# Reading the interface of a minibinder, mutation by mutation

The binder covers a patch of loops on the target, where aromatic and other nonpolar side chains lie among polar neighbours. The target is an unannotated protein from an Actinomycetes bacterium, possibly a single domain of it, and the binder is an 89-residue minibinder.

Target sequence: MIGAQFADANLSSSYFFMADLTGASLVRSNLSNANLQQTLLSGADLTGANLSGSYAYGSDLSAATLRSVNLANANMQNVNFSQADMTGANTSGAYFFGSTWMNTTCPNGVAISTECPV

Starting binder sequence: SEARRARRALEEALARFRRSLRERGAEDALPGPAPPPRPGEPGLLAFYDPFERTAYVILYNKDGSVRALKEGDVERSEVARMIAEVLRQ

The predicted pose of the binder on its target:
């Protein structure tokens, strides 16, 4: 499926339980307080998106572009961040317990194959 | 109204899904509640039940109109197509 186009969308408090949004464009979208539990977002472009306060437990963000994303106070437990680019992400107050980090570009711009310093 | 029926169907589906998870001892995977519609703001609800192979999508538009789809016998990947369909104006 071609990636769905949600650039600049206001999706605050939206609900995406078990949705498949692989490859979607969510550039500059507002996903604050959204429920993204178990959502497939592999390869999605979330550049500049607002995910503050979101609940993404168990989601797949592998290979996602998360440059400058706002993750403040987000629940990112058990998330797959392998190969994701998180350069410039705001991770203040976010929870990352149980997440997978392999070849991830960290918020400080450094690519590592272990847990990012957050 | 159609909006109320669609919301009720989604809520009933979530309740069934939560019961199925509890019966399997998978309480740590329970979905959170679906949020109520917000006045004057668009809202999108999408849910896929893998036990029933059924997808639900509800779009609350800014003008107060609602688009809703329910499709049985579908794979999880169909949710994105359903979302695109409700967003088509």
């Amino acid at each position: 499926m071609i990636g769905a186009q949600f650039a600049d969308a206001n999706l605050s408090s939206s609900y995406f339980f078990m949705a498949d949004l692989t490859g979607a464009s969510l550039v500059r979208s507002n996903l604050s307080n959204a429920n993204l539990q178990q959502t497939l977002l592999s390869g999605a472009d979330l550049t500049g998106a607002n995910l503050s306060g979101s609940y993404a437990y168990g989601s797949d963000l592998s290979a996602a572009t998360l440059r400058s994303v706002n993750l403040a106070n987000a629940n990112m437990q058990n998330v797959n961040f392998s190969q994701a680019d998180m350069t410039g992400a705001n991770t203040s107050g976010a929870y990352f317990f149980g997440s997978t980090w392999m070849n991830t570009t960290c918020p400080n711009g450094v690519a590592i194959s272990t847990e990012c310093p957050v | 109204s159609e909006a109320r029926r669609a919301r009720r169907a989604l809520e009933e589906a979530l309740a069934r899904f939560r019961r199925s998870l509890r019966e399997r001892g998978a309480e740590d995977a329970l979905p959170g509640p679906a949020p109520p519609p917000r006045p004057g703001e668009p809202g999108l609800l999408a849910f896929y039940d893998p036990f029933e192979r059924t997808a639900y999508v509800i779009l609350y538009n800014k003008d107060g109109s609602v688009r809703a789809l329910k499709e049985g016998d579908v794979e999880r990947s169909e949710v994105a197509r359903m979302i695109a369909e409700v967003l088509r104006q």

The binder's first strand forms backbone hydrogen bonds with target Y15 and F17, while a long loop and two helices supply contacts around it. All structures and binding effects here are computed, not measured, and may be mistaken.

## 1. L45V+V79I

Binder L45, in the first strand, rests against target Y15, and binder V79, in the second helix, against target A19. What does L45V+V79I mean for binding?

Result: Enhanced binding is predicted. Binder V45 still meets target Y15, while the longer I79 reaches target D20 as well as A19, and binder A46 gains contact with target F16. A closer fit may explain the gain, though neither mutation can be credited alone. Both are carried forward in the running best.

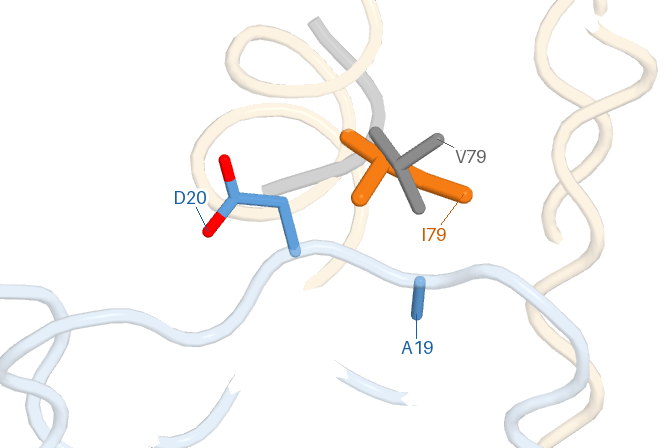
Binder mutation V79I, with the old side chain in gray, the new one in orange and target A19 and D20 in blue. The close-ups each come from a single predicted structure, whose polar contacts are dashed; the discussion ignores those that don't recur across predictions.

## 2. L30I+F47Y

Binder L30, in the long loop, touches target Q38, and binder F47, in the first strand, lies against target F17. Does L30I+F47Y hold onto the target as well as the running best?

Result: No, it is predicted to hold far less well. No reliable bound arrangement emerges, so the new contacts are unknown. Earlier branching at position 30 or an added hydroxyl at position 47 could be responsible.

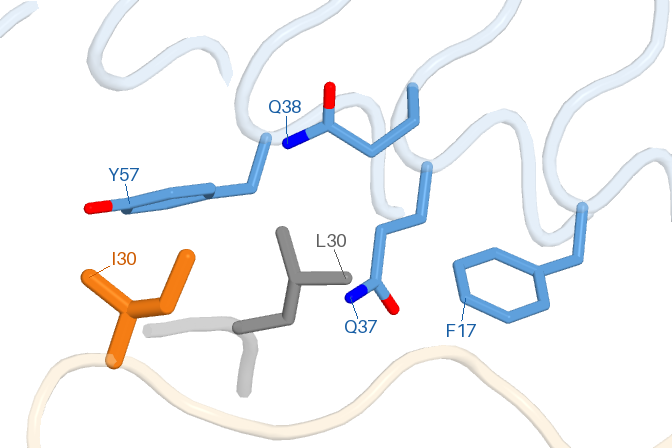
L30I laid onto the earlier design's pose, with target F17, Q37, Q38 and Y57.

## 3. I83K

Binder I83, in the second helix, sits against target F6 and F16. Would I83K outcompete the running best?

Result: No, it would be expected to lose by a wide margin. The mutant cannot be placed on the target with confidence. Lysine probably brings a charge to an aromatic patch that is better served by a nonpolar side chain.

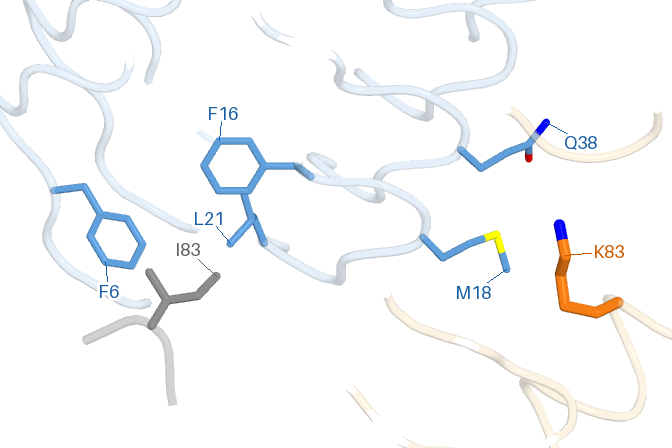
I83K laid onto the earlier design's pose, with target F6, F16, M18, L21 and Q38.

## 4. L14H+I79N

Binder L14, in the first helix, contacts target Y15, and binder I79 covers target A19 and D20. What is the binding outcome of L14H+I79N?

Result: A large predicted reduction. Binder H14 stays against target Y15 and adds a hydrogen bond to it, while N79 keeps target A19 but loses D20. The new bond may not repay the cost of making two nonpolar positions polar.

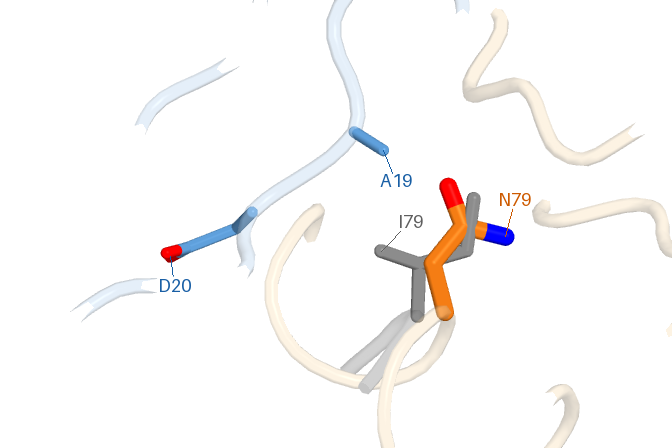
I79N beside target A19 and D20.

## 5. F47Y+I79L

Binder F47 meets the ring of target F17, and binder I79 meets target A19 and D20. How does F47Y+I79L affect binding?

Result: Greatly reduced binding is predicted, with no dependable pose. Both mutants containing F47Y fare this way, which casts suspicion on the hydroxyl, but each also carries another mutation that could be at fault.

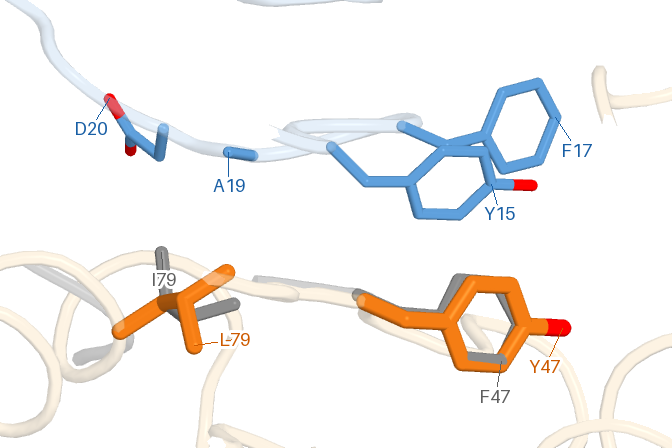
I79L and F47Y, with target Y15, F17, A19 and D20.

## 6. F17I+I83D

The binder's own F17, in the first helix, touches the target's F17, and binder I83 touches target F6 and F16. Does F17I+I83D keep the same grip?

Result: No, the modelled grip is far weaker, and the binder's placement is uncertain. As with lysine, a charge at position 83 probably suits the target's phenylalanines poorly. Losing the ring at binder position 17 may add to the damage.

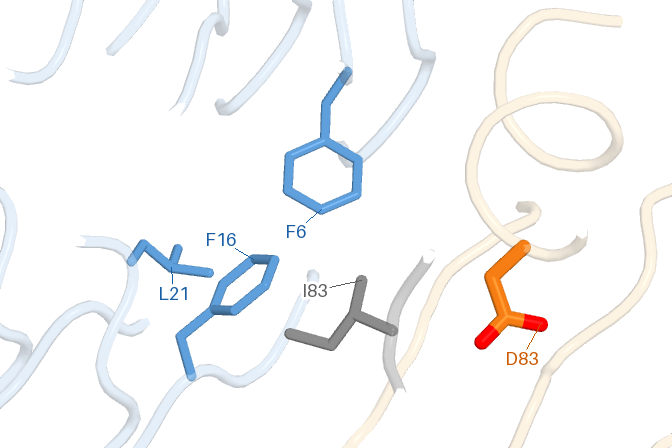
I83D laid onto the earlier design's pose, with target F6, F16 and L21.

## 7. L44Y

Binder L44, in the first strand, nestles against target L11 and F16, and its backbone hydrogen-bonds to target S14 and Y15. Would L44Y beat the running best to the target?

Result: No, it is predicted to lose heavily. No trustworthy complex emerges. Tyrosine may be too bulky or too polar for the space leucine fills, and a poor fit here could also disturb the strand's backbone pairing.

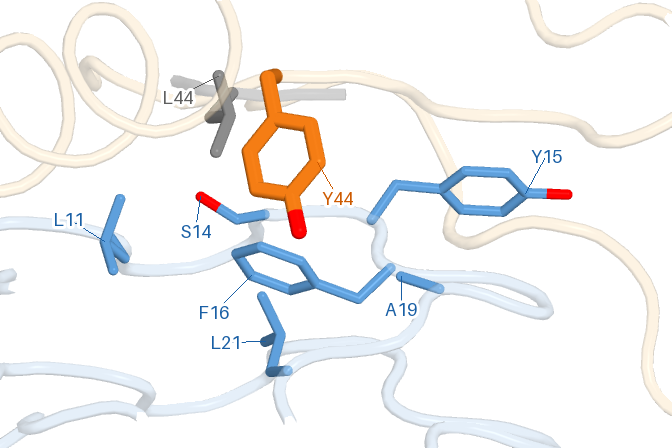
L44Y laid onto the earlier design's pose, with target L11, S14, Y15, F16, A19 and L21.

## 8. G43L

Binder G43, at the start of the first strand, has no lasting contact with the target. What comes of G43L?

Result: A large predicted improvement. Binder L43 only grazes target S13 and S14, and binder A46 loses its contact with target F16, so the contacts do not explain the gain. Replacing a flexible glycine may steady the strand in its bound shape. G43L joins L45V+V79I in the running best.

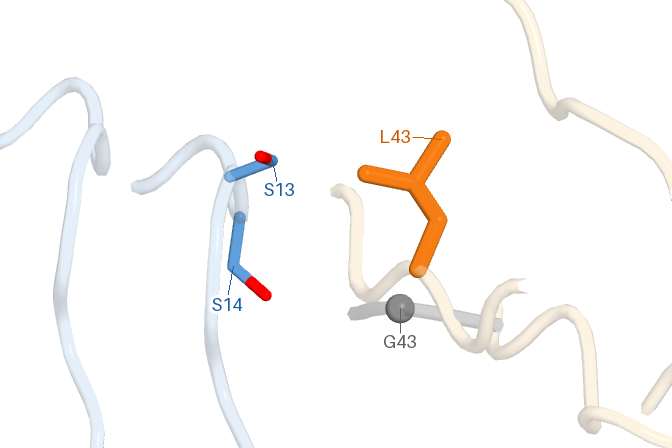
G43L beside target S13 and S14.

## 9. G40E+L43I

Binder G40, in the long loop, makes no stable target contact, and binder L43 brushes target S13 and S14. What is the consequence of G40E+L43I?

Result: Binding is predicted to fall sharply. Binder E40 finds no steady partner, and I43 skims target S12 and S14. The binder shifts: its A46 regains target F16, but its loop loses the contacts of P31 with target F17 and of G32 and A34 with target Y15. That loosening probably matters, whichever mutation causes it.

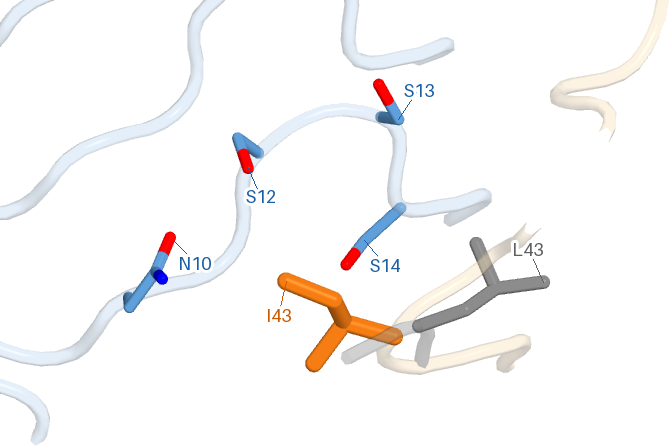
L43I with target N10, S12, S13 and S14.

## 10. P33V+V45M

Binder P33, in the loop, lightly touches target Y15, and binder V45 sits against the same tyrosine. Does P33V+V45M hold on as well as before?

Result: No, its computed hold is much poorer. Binder M45 keeps target Y15, and V33 just reaches target Q37. The pose moves, bringing binder L14 against target F17, while binder P31, G32 and A34 lose the same contacts as in the previous mutant. Losing proline's rigidity or lengthening residue 45 may displace the loop.

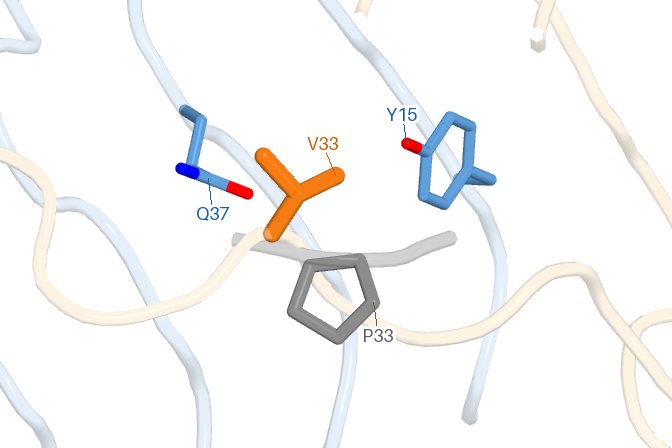
P33V, with the old binder laid onto the new pose, beside target Y15 and Q37.

## 11. G32L

Binder G32, in the loop, hydrogen-bonds through its backbone to target Y15 and Q37. Would G32L outcompete the running best?

Result: No, it would be expected to lose. Binder L32 keeps those bonds and adds contact with target Y55, so the contacts do not account for the decline. Glycine may allow a backbone shape that is costly for other residues.

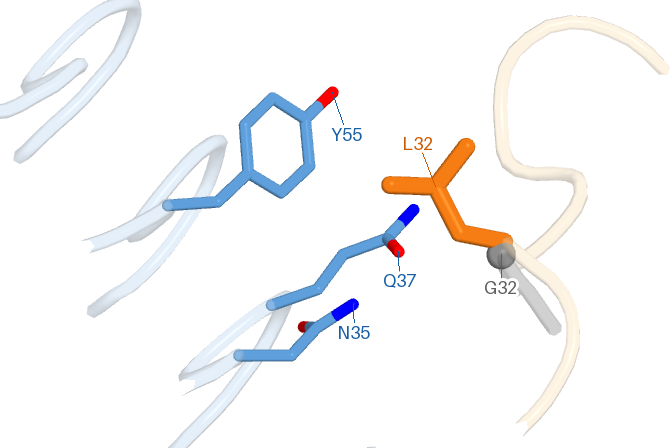
G32L with target N35, Q37 and Y55.

## 12. A34F+I79L

Binder A34, in the loop, lies against target Y15, and binder I79 against target A19. What is the outcome of A34F+I79L?

Result: A large reduction in predicted binding. Both new side chains keep those partners, and binder S77 gains target D20, but binder A46 loses its backbone hydrogen bond to target F17. The altered side chains may pull the strand away from its best alignment.

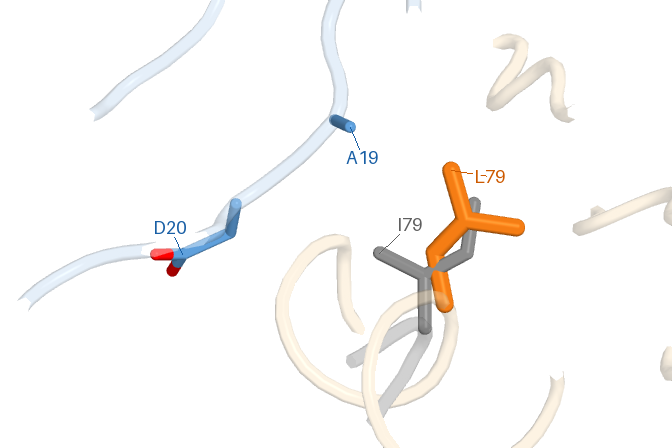
I79L beside target A19 and D20.

## 13. P31S+P42R

In the binder's loop, P31 rests on target F17, and P42 makes glancing contact with target N10 and S12. What does P31S+P42R do to binding?

Result: Much weaker binding is predicted, despite new hydrogen bonds from binder S31 to target N35 and Q37, binder A29 to target Q37, and binder R42 to the backbone of target N10. Binder L14 and F17 also gain target F17 and M18, respectively. However, proline's contact with target F17 is gone, as is the bond from binder G32 to target Y15. Polar contacts compete with water and may not make up for the prolines' packing and stiffness.

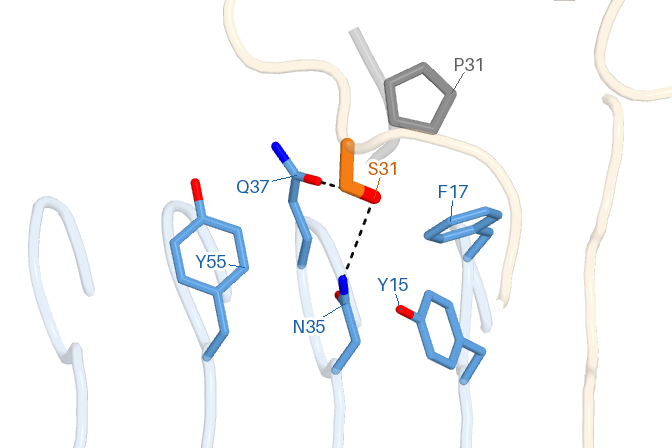
P31S with target Y15, F17, N35, Q37 and Y55.

## 14. G32P+P42R

Binder G32 offers its backbone to target Y15 and Q37, while binder P42 skims target N10 and S12. Does G32P+P42R hold the target equally well?

Result: No, it is predicted to hold less well. Binder P32 lies against target Y15 and Q37 but bonds only to Y15, and R42 remains marginal. Binder A46 loses its backbone bond to target F17, and binder Y48 loses target M18. As with G32L, restricting the glycine's backbone may contribute.

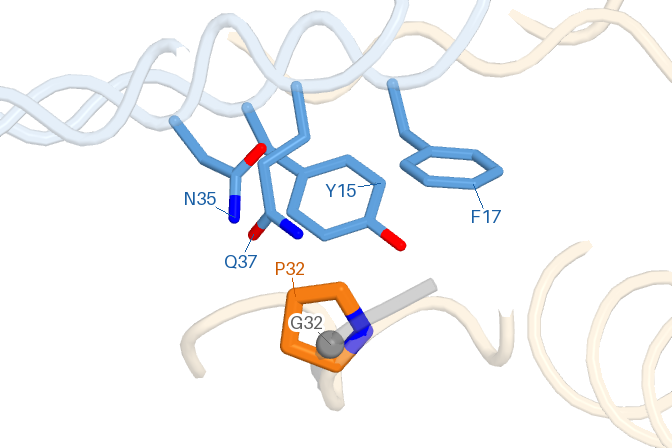
G32P with target Y15, F17, N35 and Q37.

## 15. R76L

Binder R76, in the second helix, hydrogen-bonds to the backbone of target M18 and Q38 and lies along target M18, D20 and L40. Would R76L win against the running best?

Result: No, the prediction puts it far behind. Binder L76 has no persistent target contact, and binder I83 loses target F16, although binder L43 settles against target S14. Leucine probably fails because it lacks both arginine's reach and its hydrogen-bond donors.

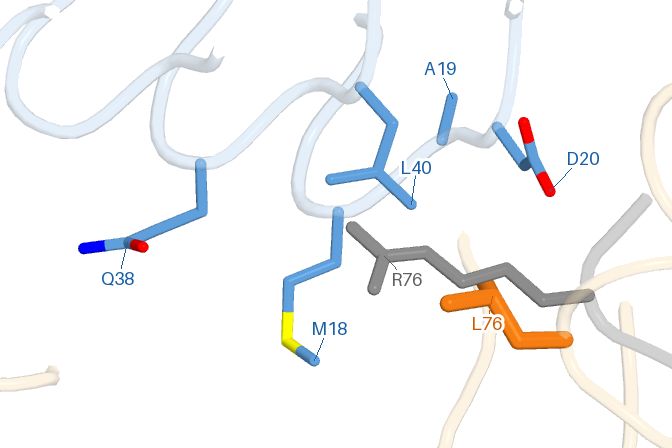
R76L with target M18, A19, D20, Q38 and L40.

## 16. R76K

Binder R76 carries a positive charge near target D20 while bonding to the backbone of target M18 and Q38. What is the binding outcome of R76K?

Result: A large computed reduction. Binder K76 touches target D20 and L40 but makes neither hydrogen bond. Binder A46 loses its bond to target F17 and binder Y48 loses target M18, though binder L14 and F17 gain target Y15 and M18, respectively. Charge alone seems insufficient without arginine's broad guanidinium group.

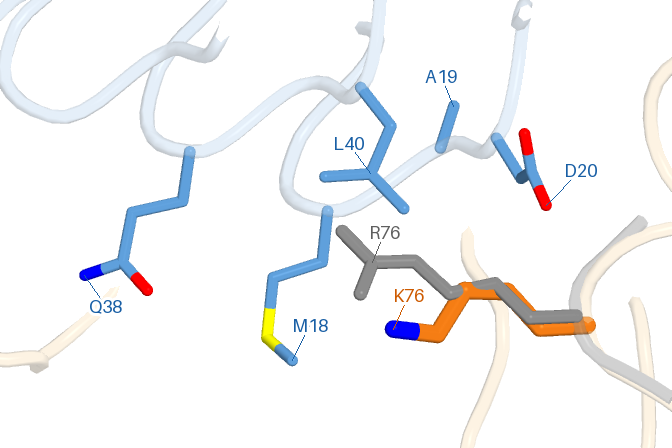
R76K with target M18, A19, D20, Q38 and L40.

## 17. L14Y+A29S

Binder L14 now only brushes target Y15, and binder A29, in the loop, grazes target F17 and Q37. How does binding respond to L14Y+A29S?

Result: It is predicted to drop steeply. Binder Y14 meets target F17, and the S29 backbone bonds to target Q37. Binder P31 and L44 gain packing against target Q37 and S14, respectively. Yet binder F17 leaves target F17, and binder G32 loses its bonds to target Y15 and Q37. The new contacts may displace more valuable ones.

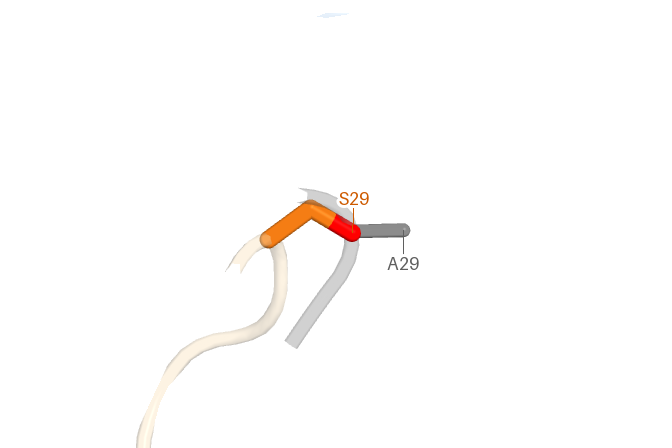
A29S, with no target residue near enough to be drawn.

## 18. A29S+R76G

Binder A29 sits at the fringe of target F17 and Q37, and binder R76 bridges the backbone of target M18 and Q38. Does A29S+R76G hold on as well as the running best?

Result: No, a far weaker hold is predicted. Binder S29 stays peripheral and G76 scarcely reaches target D20, while binder F17 gains target M18. Losing arginine's bonds is the likeliest cause, given the single mutations at position 76.

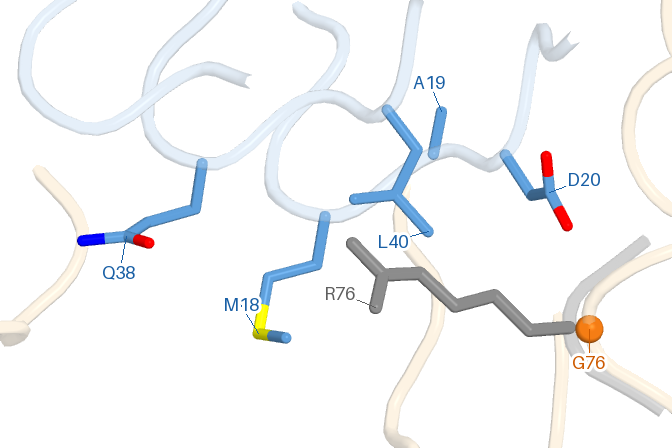
R76G with target M18, A19, D20, Q38 and L40.

## What does this target want from a binder?

The best design overall is G43L+L45V+V79I. It is predicted to bind far better than the starting design, and its interface is modelled with confidence.

Final binder sequence: SEARRARRALEEALARFRRSLRERGAEDALPGPAPPPRPGEPLLVAFYDPFERTAYVILYNKDGSVRALKEGDVERSEIARMIAEVLRQ

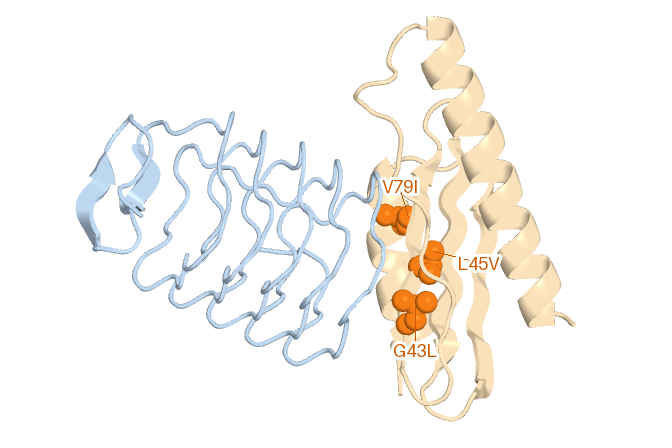
The final complex, with the target in pale blue, the binder in pale orange and the side chains that differ from the start as orange spheres.

The predictions favor a binder strand that pairs with the backbone of target Y15 and F17 through binder L44 and A46. Along that strand they favor leucine over glycine at 43 and leucine over tyrosine at 44, with binder V45 against target Y15, F47 against target F17, and Y48 against target M18.

On the binder's second helix, they favor arginine at 76 for its bonds to the target backbone, and a nonpolar residue such as isoleucine at 83 for target F6 and F16. Binder I79 covers target A19, though its benefit is seen only together with V45. In the loop, they favor keeping binder G32, along with the contacts of P31 with target F17 and of A34 with target Y15.

The predictions argue against a charge at binder position 83, against replacing R76 even with lysine, and against changes that draw the loop off the target's aromatic rings, even when new hydrogen bonds appear in exchange.